# Designing a nanobody against a sulfite reductase gamma subunit

The target was the dissimilatory-type sulfite reductase gamma subunit of Lawsonia intracellularis: MAEVIYKGKNFEVDEDGFLLNFENWGPEWVDYVKESEGISEVTDAHRKIIEFLQDYYKKNGIAPMVRIISKNTGYKLKEIYEFFPSGPGKGACRMAGLPKPTGCV

The starting binder was a nanobody: QVQLVETGGGLVQPGGSLKLSCAASGSISSFSYMGWYRQAPGKQRELVATMFNGGMFDSEDSVKGRFTISRDNAKNTVYLQMNSLKPEDTAVYYCNAVRLRRGRREYWGQGTQVTVSS

Co-folded model of the target and the binder:
């Protein structure tokens, strides 16, 4: 259990850097992950994937597999990795404020 | 600078098997994805299979069920196990790797020839 302080805001994270409390998710968290991943800009494509991830997790209690992300957003697997350099788990799910995915990580 | 070297190609009869290796001169865990492409004479290079960081993989429909991509991070090597080979699998097989963090960098091997013929 660790803490991240980013631009004056404090976030509790797990040992892999995933947000522990979703109520703390917001623009500062997205900006923090953007910087840590080396993403130059958070685009509409990123937001579409993030919104899908959050909605899916809310309904199902688990993160979707990347193939489900691809089918529902229309982006190919490689495009999703290009948008999120660390991939759908450490990249996309983390930016979306979801806990560390179990299973397909 | 990373170098990729493919080995394991050769001549094989239809129905036979080959296992290709792609050895990297550096850590393969740093790549966002690696994979195999092939190019038959007079055709465009086409994707065969992809291994994503974290272990997810995908194979193209034409080889699904016959070709399996795998990796050994300790040896910095990616493999392509090719079973039930057909004459249409004849091509030069290329290893490819992409690193996305700290700028997109793409690497290609020189290729290894696979010939499936009676």
């Amino acid at each position: 259990m660790a803490e991240v302080i980013y631009k004056g805001k404090n976030f509790e994270v797990d040992e892999d850097g995933f947000l522990l409390n979703f109520e703390n998710w917001g623009p500062e968290w997205v900006d923090y992950v953007k910087e840590s991943e080396g993403i130059s800009e958070v685009t509409d494509a990123h937001r579409k994937i993030i919104e899908f991830l959050q909605d899916y997790y809310k309904k199902n209690g688990i993160a979707p597999m990347v193939r489900i992300i691809s089918k529902n957003t229309g982006y190919k697997l490689k495009e999703i990795y290009e948008f999120f350099p660390s991939g759908p788990g450490k990249g996309a799910c983390r930016m979306a404020g979801l806990p560390k995915p179990t299973g397909c990580v | 600078q990373v170098q990729l070297v493919e080995t394991g190609g050769g001549l094989v009869q239809p129905g036979g098997s080959l296992k290709l290796s792609c050895a990297a001169s550096g850590s393969i865990s740093s790549f966002s994805y690696m994979g195999w492409y092939r190019q038959a004479p007079g055709k465009q290079r086409e994707l065969v299979a992809t291994m994503f960081n974290g272990g997810m993989f995908d194979s193209e429909d034409s080889v699904k069920g016959r070709f399996t991509i795998s990796r050994d991070n300790a040896k910095n090597t990616v493999y392509l196990q090719m079973n039930s080979l057909k004459p249409e699998d004849t091509a030069v097989y290329y290893c490819n790797a992409v690193r996305l963090r700290r700028g997109r960098r793409e690497y290609w091997g020189q290729g290894t020839q696979v010939t499936v013929s009676s």

The site centered on a target helix bearing Leu77, Lys78, Tyr81 and Glu82, followed by loop residues Pro85 and Ser86. Other patches lay around Val66 and Glu35–Gly38. Numbering runs sequentially along each chain, without an antibody scheme.

All complexes were modeled, and all binding outcomes are predictions rather than measurements. Each trial mutated the baseline, the best binder up to that point.

## Trial 1: Gly54Ser, Val98Gly, Leu100His

In CDR2, Gly54 grazed target Val105. In CDR3, Val98 grazed target Glu82, while Leu100 rested against Glu82 and Pro85. With these mutations, predicted affinity fell sharply, and the baseline stayed. No reliable pose emerged, and the effects could not be separated.

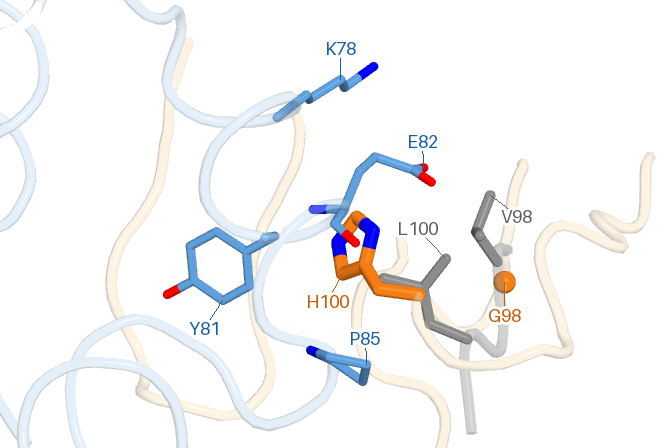
Leu100His and Val98Gly, overlaid on the earlier pose near target Lys78, Tyr81, Glu82 and Pro85, with old side chains gray, new ones orange and target residues blue. Each close-up shows one of several predicted models, with close polar atoms joined by dashes; a bond that most other predictions lack is treated as absent in the text.

## Trial 2: Phe57Pro

Phe57 in CDR2 hydrogen-bonded to target Arg67 through its backbone. Under Phe57Pro, the modeled interaction was essentially unaffected, and the mutation was not adopted. Proline kept the backbone bond, suggesting that the aromatic ring contributed little.

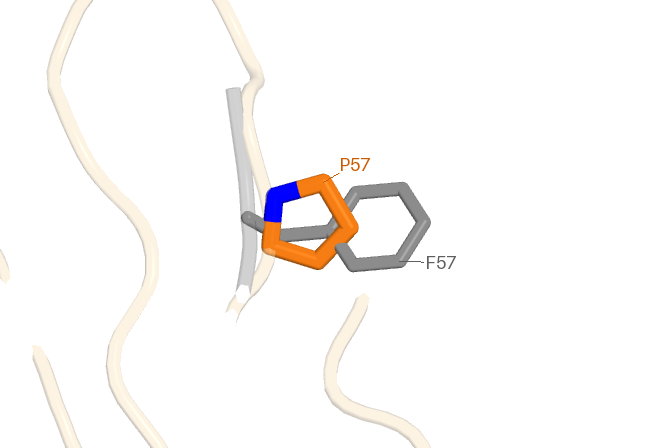
Phe57Pro, with no target residue near enough to be drawn.

## Trial 3: Met56Glu

Met56 in CDR2 lay against target Val66 and Arg67. Predicted binding under Met56Glu improved, making this the baseline.

Glutamate retained only the Val66 contact. Binder Gly54 gained a backbone hydrogen bond to target Tyr81, while binder Asp58 left target Leu77. The benefit may have come from the loop resettling, since Glu56 formed no salt bridge.

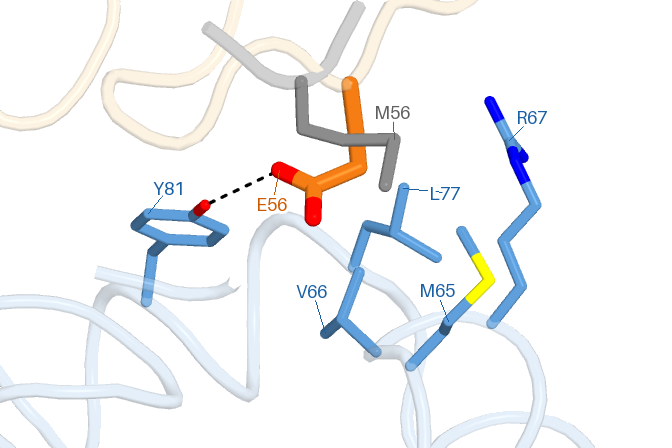
Met56Glu with target Val66, Arg67, Leu77 and Tyr81.

## Trial 4: Tyr33Trp, Asn53Val, Arg101Gly

Tyr33 in CDR1 touched target Lys78 and hydrogen-bonded to Glu82. Asn53 in CDR2 skimmed target Tyr81. Arg101 in CDR3 formed a salt bridge with target Glu37 and hydrogen bonds to Ser86 and the Ser36 backbone. The model suggested higher affinity, and all three mutations were carried forward.

Trp33 lay against target Lys78 and Tyr81, Val53 met Tyr81, and binder Glu56 reached Leu77. Gly101 made only faint contact, but neighboring Arg102 now hydrogen-bonded to the target backbone at Glu35 and Gly38. Binder Phe57 and Asp58 released target Arg67. Better burial of Tyr81 plausibly helped, though no mutation could be credited alone.

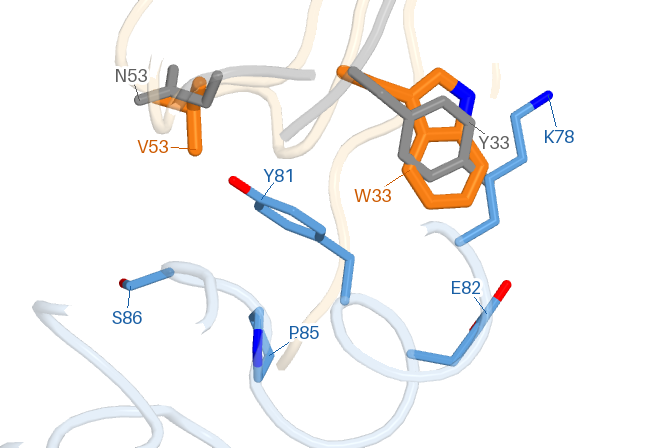
Tyr33Trp and Asn53Val with target Lys78, Tyr81, Glu82, Pro85 and Ser86.

## Trial 5: Phe52Leu

Phe52 in CDR2 covered target Leu77, Lys78 and Tyr81. With leucine there, predicted affinity dropped steeply, so phenylalanine stayed.

Leu52 lost Lys78, and binder Glu56 lost its hydrogen bond to Tyr81. New polar links, from binder Thr50 to Lys78 and from Glu56 to target Arg67, did not compensate. The broad ring probably filled this surface better.

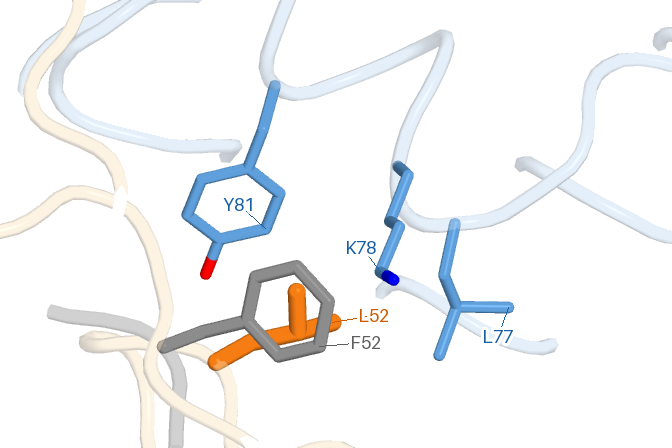
Phe52Leu with target Leu77, Lys78 and Tyr81.

## Trial 6: Trp33Phe

Binder Trp33 contacted target Lys78 and Tyr81. The Trp33Phe variant left the predicted interaction about the same, and tryptophan was retained. Phe33 kept Lys78, although both it and binder Leu100 lost Tyr81. An aromatic face against the lysine's hydrocarbon stem apparently sufficed.

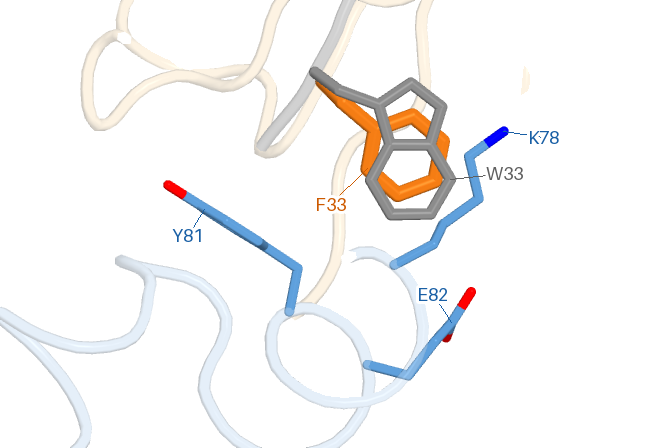
Trp33Phe with target Lys78, Tyr81 and Glu82.

## Trial 7: Ser32Val

Ser32 in CDR1 hydrogen-bonded to the backbone of target Pro85. Modeled binding under Ser32Val was severely impaired, and serine stayed.

Valine touched target Tyr81 but lacked a hydroxyl for that bond. Despite gains elsewhere, binder Gly54 and Leu100 lost Tyr81, and Glu56 lost target Leu77. Serine likely served as a small polar anchor.

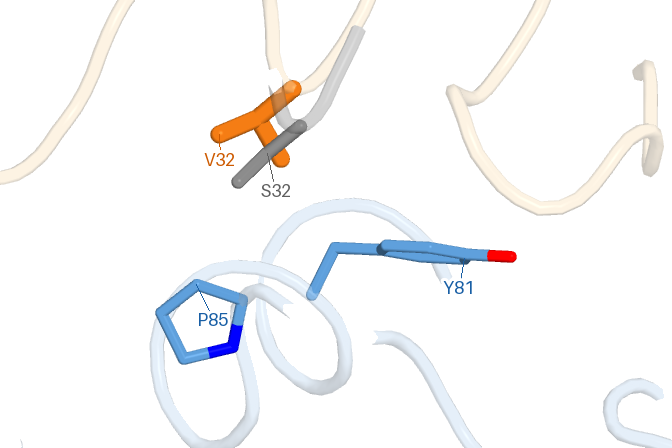
Ser32Val with target Tyr81 and Pro85.

## Trial 8: Leu100Val

Binder Leu100 now touched target Tyr81, Glu82 and Pro85. The model put affinity higher with Leu100Val, which joined the baseline.

Valine kept Glu82 and Pro85 but relinquished Tyr81. Binder Ser32 gained contact with Tyr81, and Trp33 with Glu82. The shorter side chain may have let CDR1 settle closer.

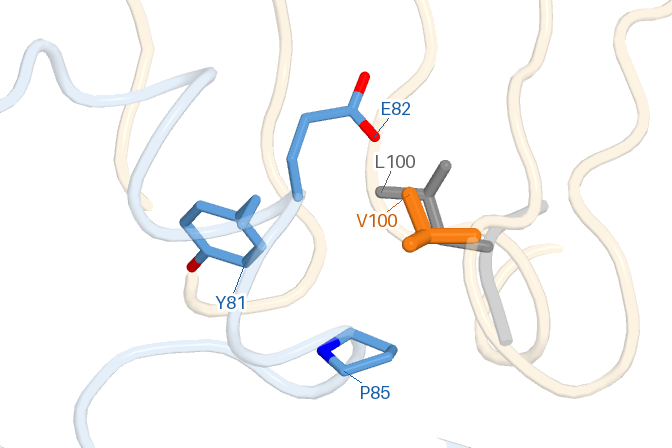
Leu100Val with target Tyr81, Glu82 and Pro85.

## Trial 9: Val53Ser

Binder Val53 nestled against target Tyr81 and Ser86. On mutation to serine, predicted affinity fell, so valine remained.

Ser53 only brushed those residues, and binder Glu56 lost its packing against Tyr81, although Phe57 and Asp58 regained target Arg67. Nonpolar bulk seemed useful beside the tyrosine ring.

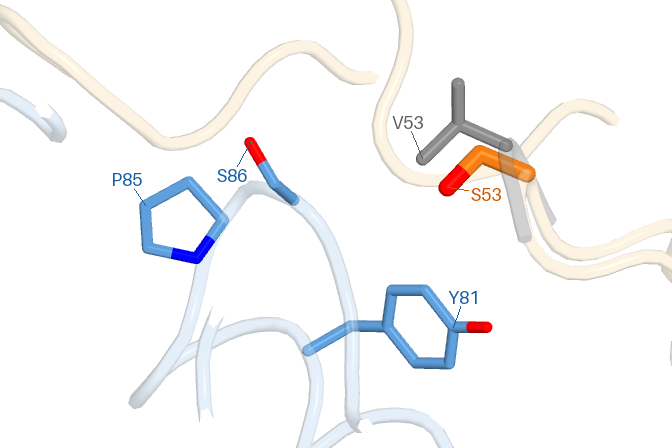
Val53Ser with target Tyr81, Pro85 and Ser86.

## Trial 10: Trp33Asp

Binder Trp33 spanned target Lys78, Tyr81 and Glu82. Under Trp33Asp, the computed interaction was strongly disfavored, and the mutation was discarded.

Aspartate formed a salt bridge with Lys78, but binder Thr50 lost that lysine and Ser32 lost Tyr81 and its bond to Pro85. Binder Arg104 also came near the like-charged Lys78. A charge pair apparently could not replace aromatic packing.

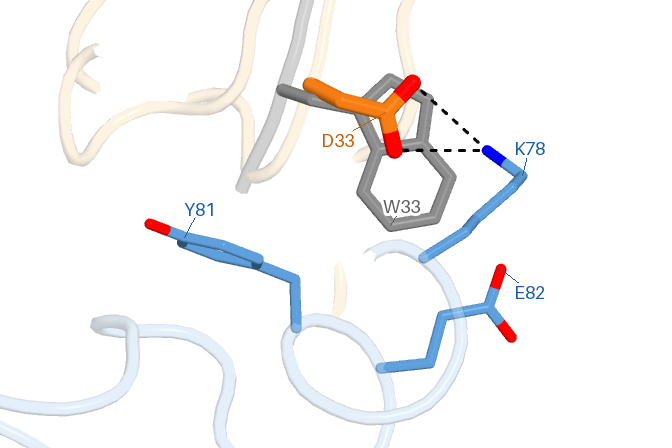
Trp33Asp with target Lys78, Tyr81 and Glu82.

## Trial 11: Gly101Pro

Binder Gly101 lightly touched target Glu37, Gly38 and Pro85. Predicted binding under Gly101Pro was impaired, and glycine stayed.

Proline pressed against Gly38 and Pro85, but binder Ser32 and Glu56 lost Tyr81 as CDR2 regained target Arg67. Filling this space may have nudged the binder away from the tyrosine.

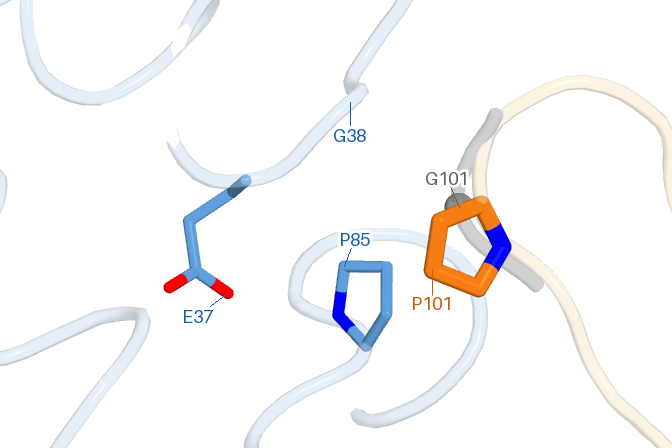
Gly101Pro with target Glu37, Gly38 and Pro85.

## Trial 12: Phe52Lys, Glu56Gly, Gly101Val

Binder Phe52 covered target Leu77, Lys78 and Tyr81. Glu56 touched Val66 and Leu77 and hydrogen-bonded to Tyr81, while Gly101 skirted Glu37, Gly38 and Pro85. The model suggested much lower affinity, leaving the baseline unchanged.

No dependable pose was found. Stripped packing and a positive charge near Lys78 were possible causes, neither tested separately.

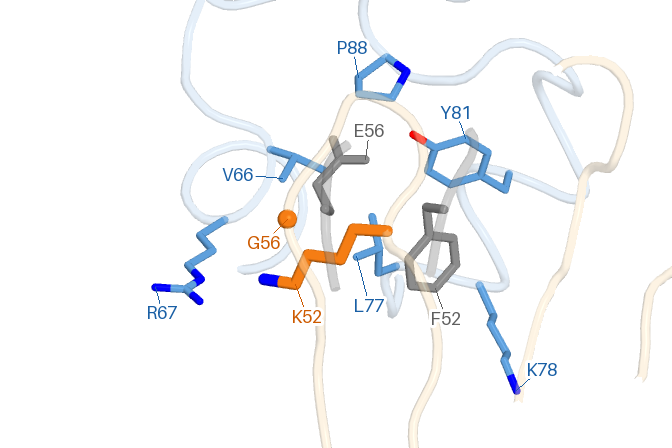
Glu56Gly and Phe52Lys, overlaid on the earlier pose near target Val66, Leu77, Lys78 and Tyr81.

## Trial 13: Trp33Tyr, Phe52Trp, Gly55Ile

Binder Trp33 and Phe52 shared target Lys78 and Tyr81, whereas Gly55 in CDR2 had no consistent contact. With these mutations, predicted affinity plunged, and none was kept.

The complex could not be modeled convincingly. Tyrosine had been accommodated at 33 earlier, so crowding at 52 or loop strain at 55 seemed likelier, though unproven.

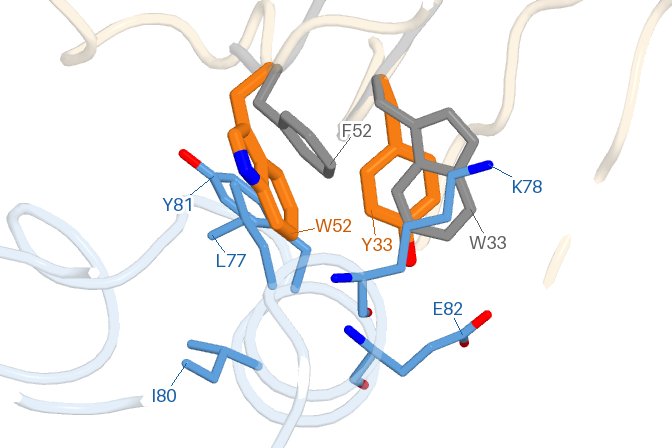
Phe52Trp and Trp33Tyr, overlaid on the earlier pose near target Leu77, Lys78, Tyr81 and Glu82.

## Trial 14: Ser32Met

Binder Ser32 sat against target Tyr81 and Pro85, hydrogen-bonding to the proline's backbone. Under Ser32Met, the predicted interaction was heavily disfavored, and serine remained. No trustworthy pose resulted. Like valine, methionine added bulk and removed the hydroxyl, and either could have mattered.

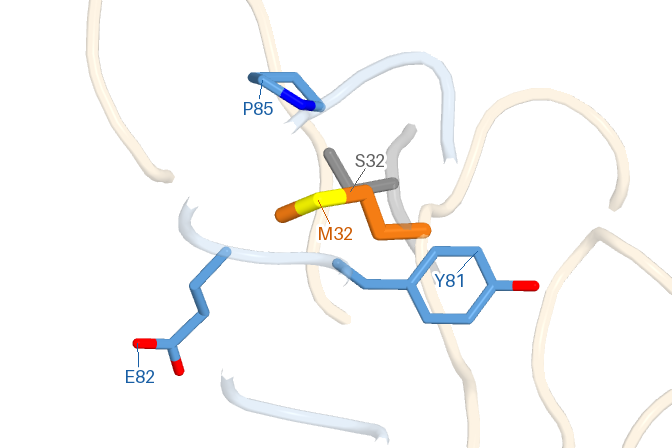
Ser32Met with target Tyr81, Glu82 and Pro85.

## Trial 15: Phe52Leu, Gly55Val, Val100Ala

Binder Phe52 lay over target Leu77, Lys78 and Tyr81, Gly55 lacked a lasting partner, and Val100 met Glu82 and Pro85. Modeled binding was greatly impaired, and the baseline stood.

The pose was too uncertain to interpret. Phe52Leu had been costly alone and may have accounted for much of the loss.

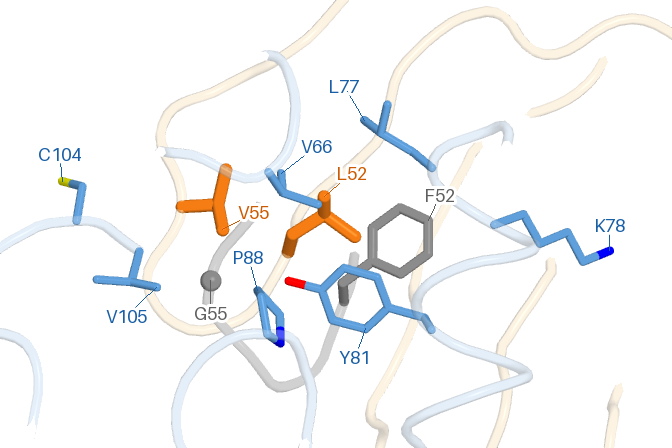
Phe52Leu and Gly55Val with target Val66, Leu77, Lys78, Tyr81 and Val105.

## Trial 16: Gly101Gln

Binder Gly101 made only glancing contact with target Glu37, Gly38 and Pro85. The model suggested that Gly101Gln lowered affinity, so glycine was kept.

Glutamine met Gly38 and Pro85 and binder Phe57 and Asp58 regained target Arg67, but Glu56 lost its packing against Tyr81. The resemblance to proline suggested that added bulk here shifted the binder unfavorably.

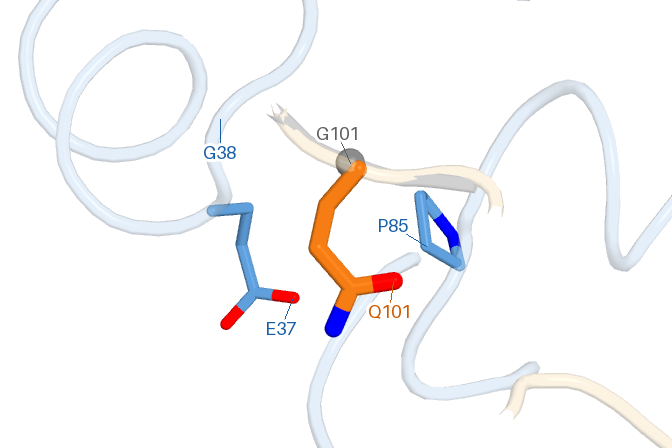
Gly101Gln with target Glu37, Gly38 and Pro85.

## The best design and what this target wants

The best design came from trial 8 and carried Tyr33Trp, Asn53Val, Met56Glu, Leu100Val and Arg101Gly. Its interface was confidently modeled, and its predicted binding far exceeded that of the starting nanobody.

Final sequence: QVQLVETGGGLVQPGGSLKLSCAASGSISSFSWMGWYRQAPGKQRELVATMFVGGEFDSEDSVKGRFTISRDNAKNTVYLQMNSLKPEDTAVYYCNAVRVGRGRREYWGQGTQVTVSS

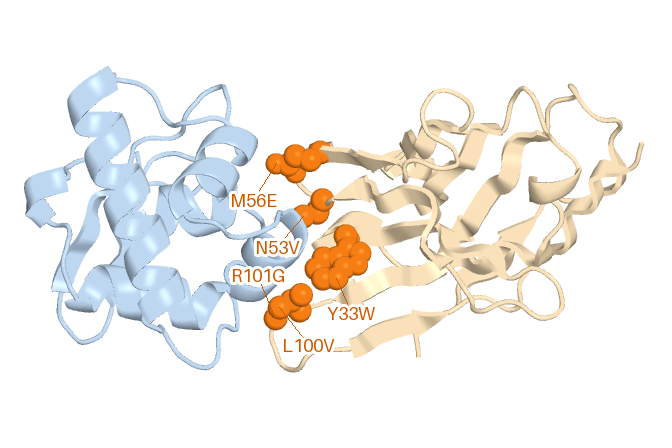
The final complex, with the target pale blue, the binder pale orange and side chains differing from the start as orange spheres.

The predictions favored close packing around target Tyr81 and Lys78. On the binder, this meant phenylalanine at 52, an aromatic ring at 33, compact nonpolar valines at 53 and 100, and glutamate at 56, which hydrogen-bonded to Tyr81. They also favored a small hydroxyl at 32 for the target Pro85 backbone, and glycine at 101. Binder Arg102 bonded to the target backbone around Glu35–Gly38 and Arg104 paired with Glu82, though neither arginine was mutated.

The changes to avoid, by these predictions, were larger nonpolar residues at 32, aspartate at 33, leucine at 52, serine at 53 and added bulk at 101. Glycines 54 and 55 were replaced only in combinations, so their importance remained unresolved. Gaining polar contacts with target Arg67 never made up for loosening the hold on Tyr81.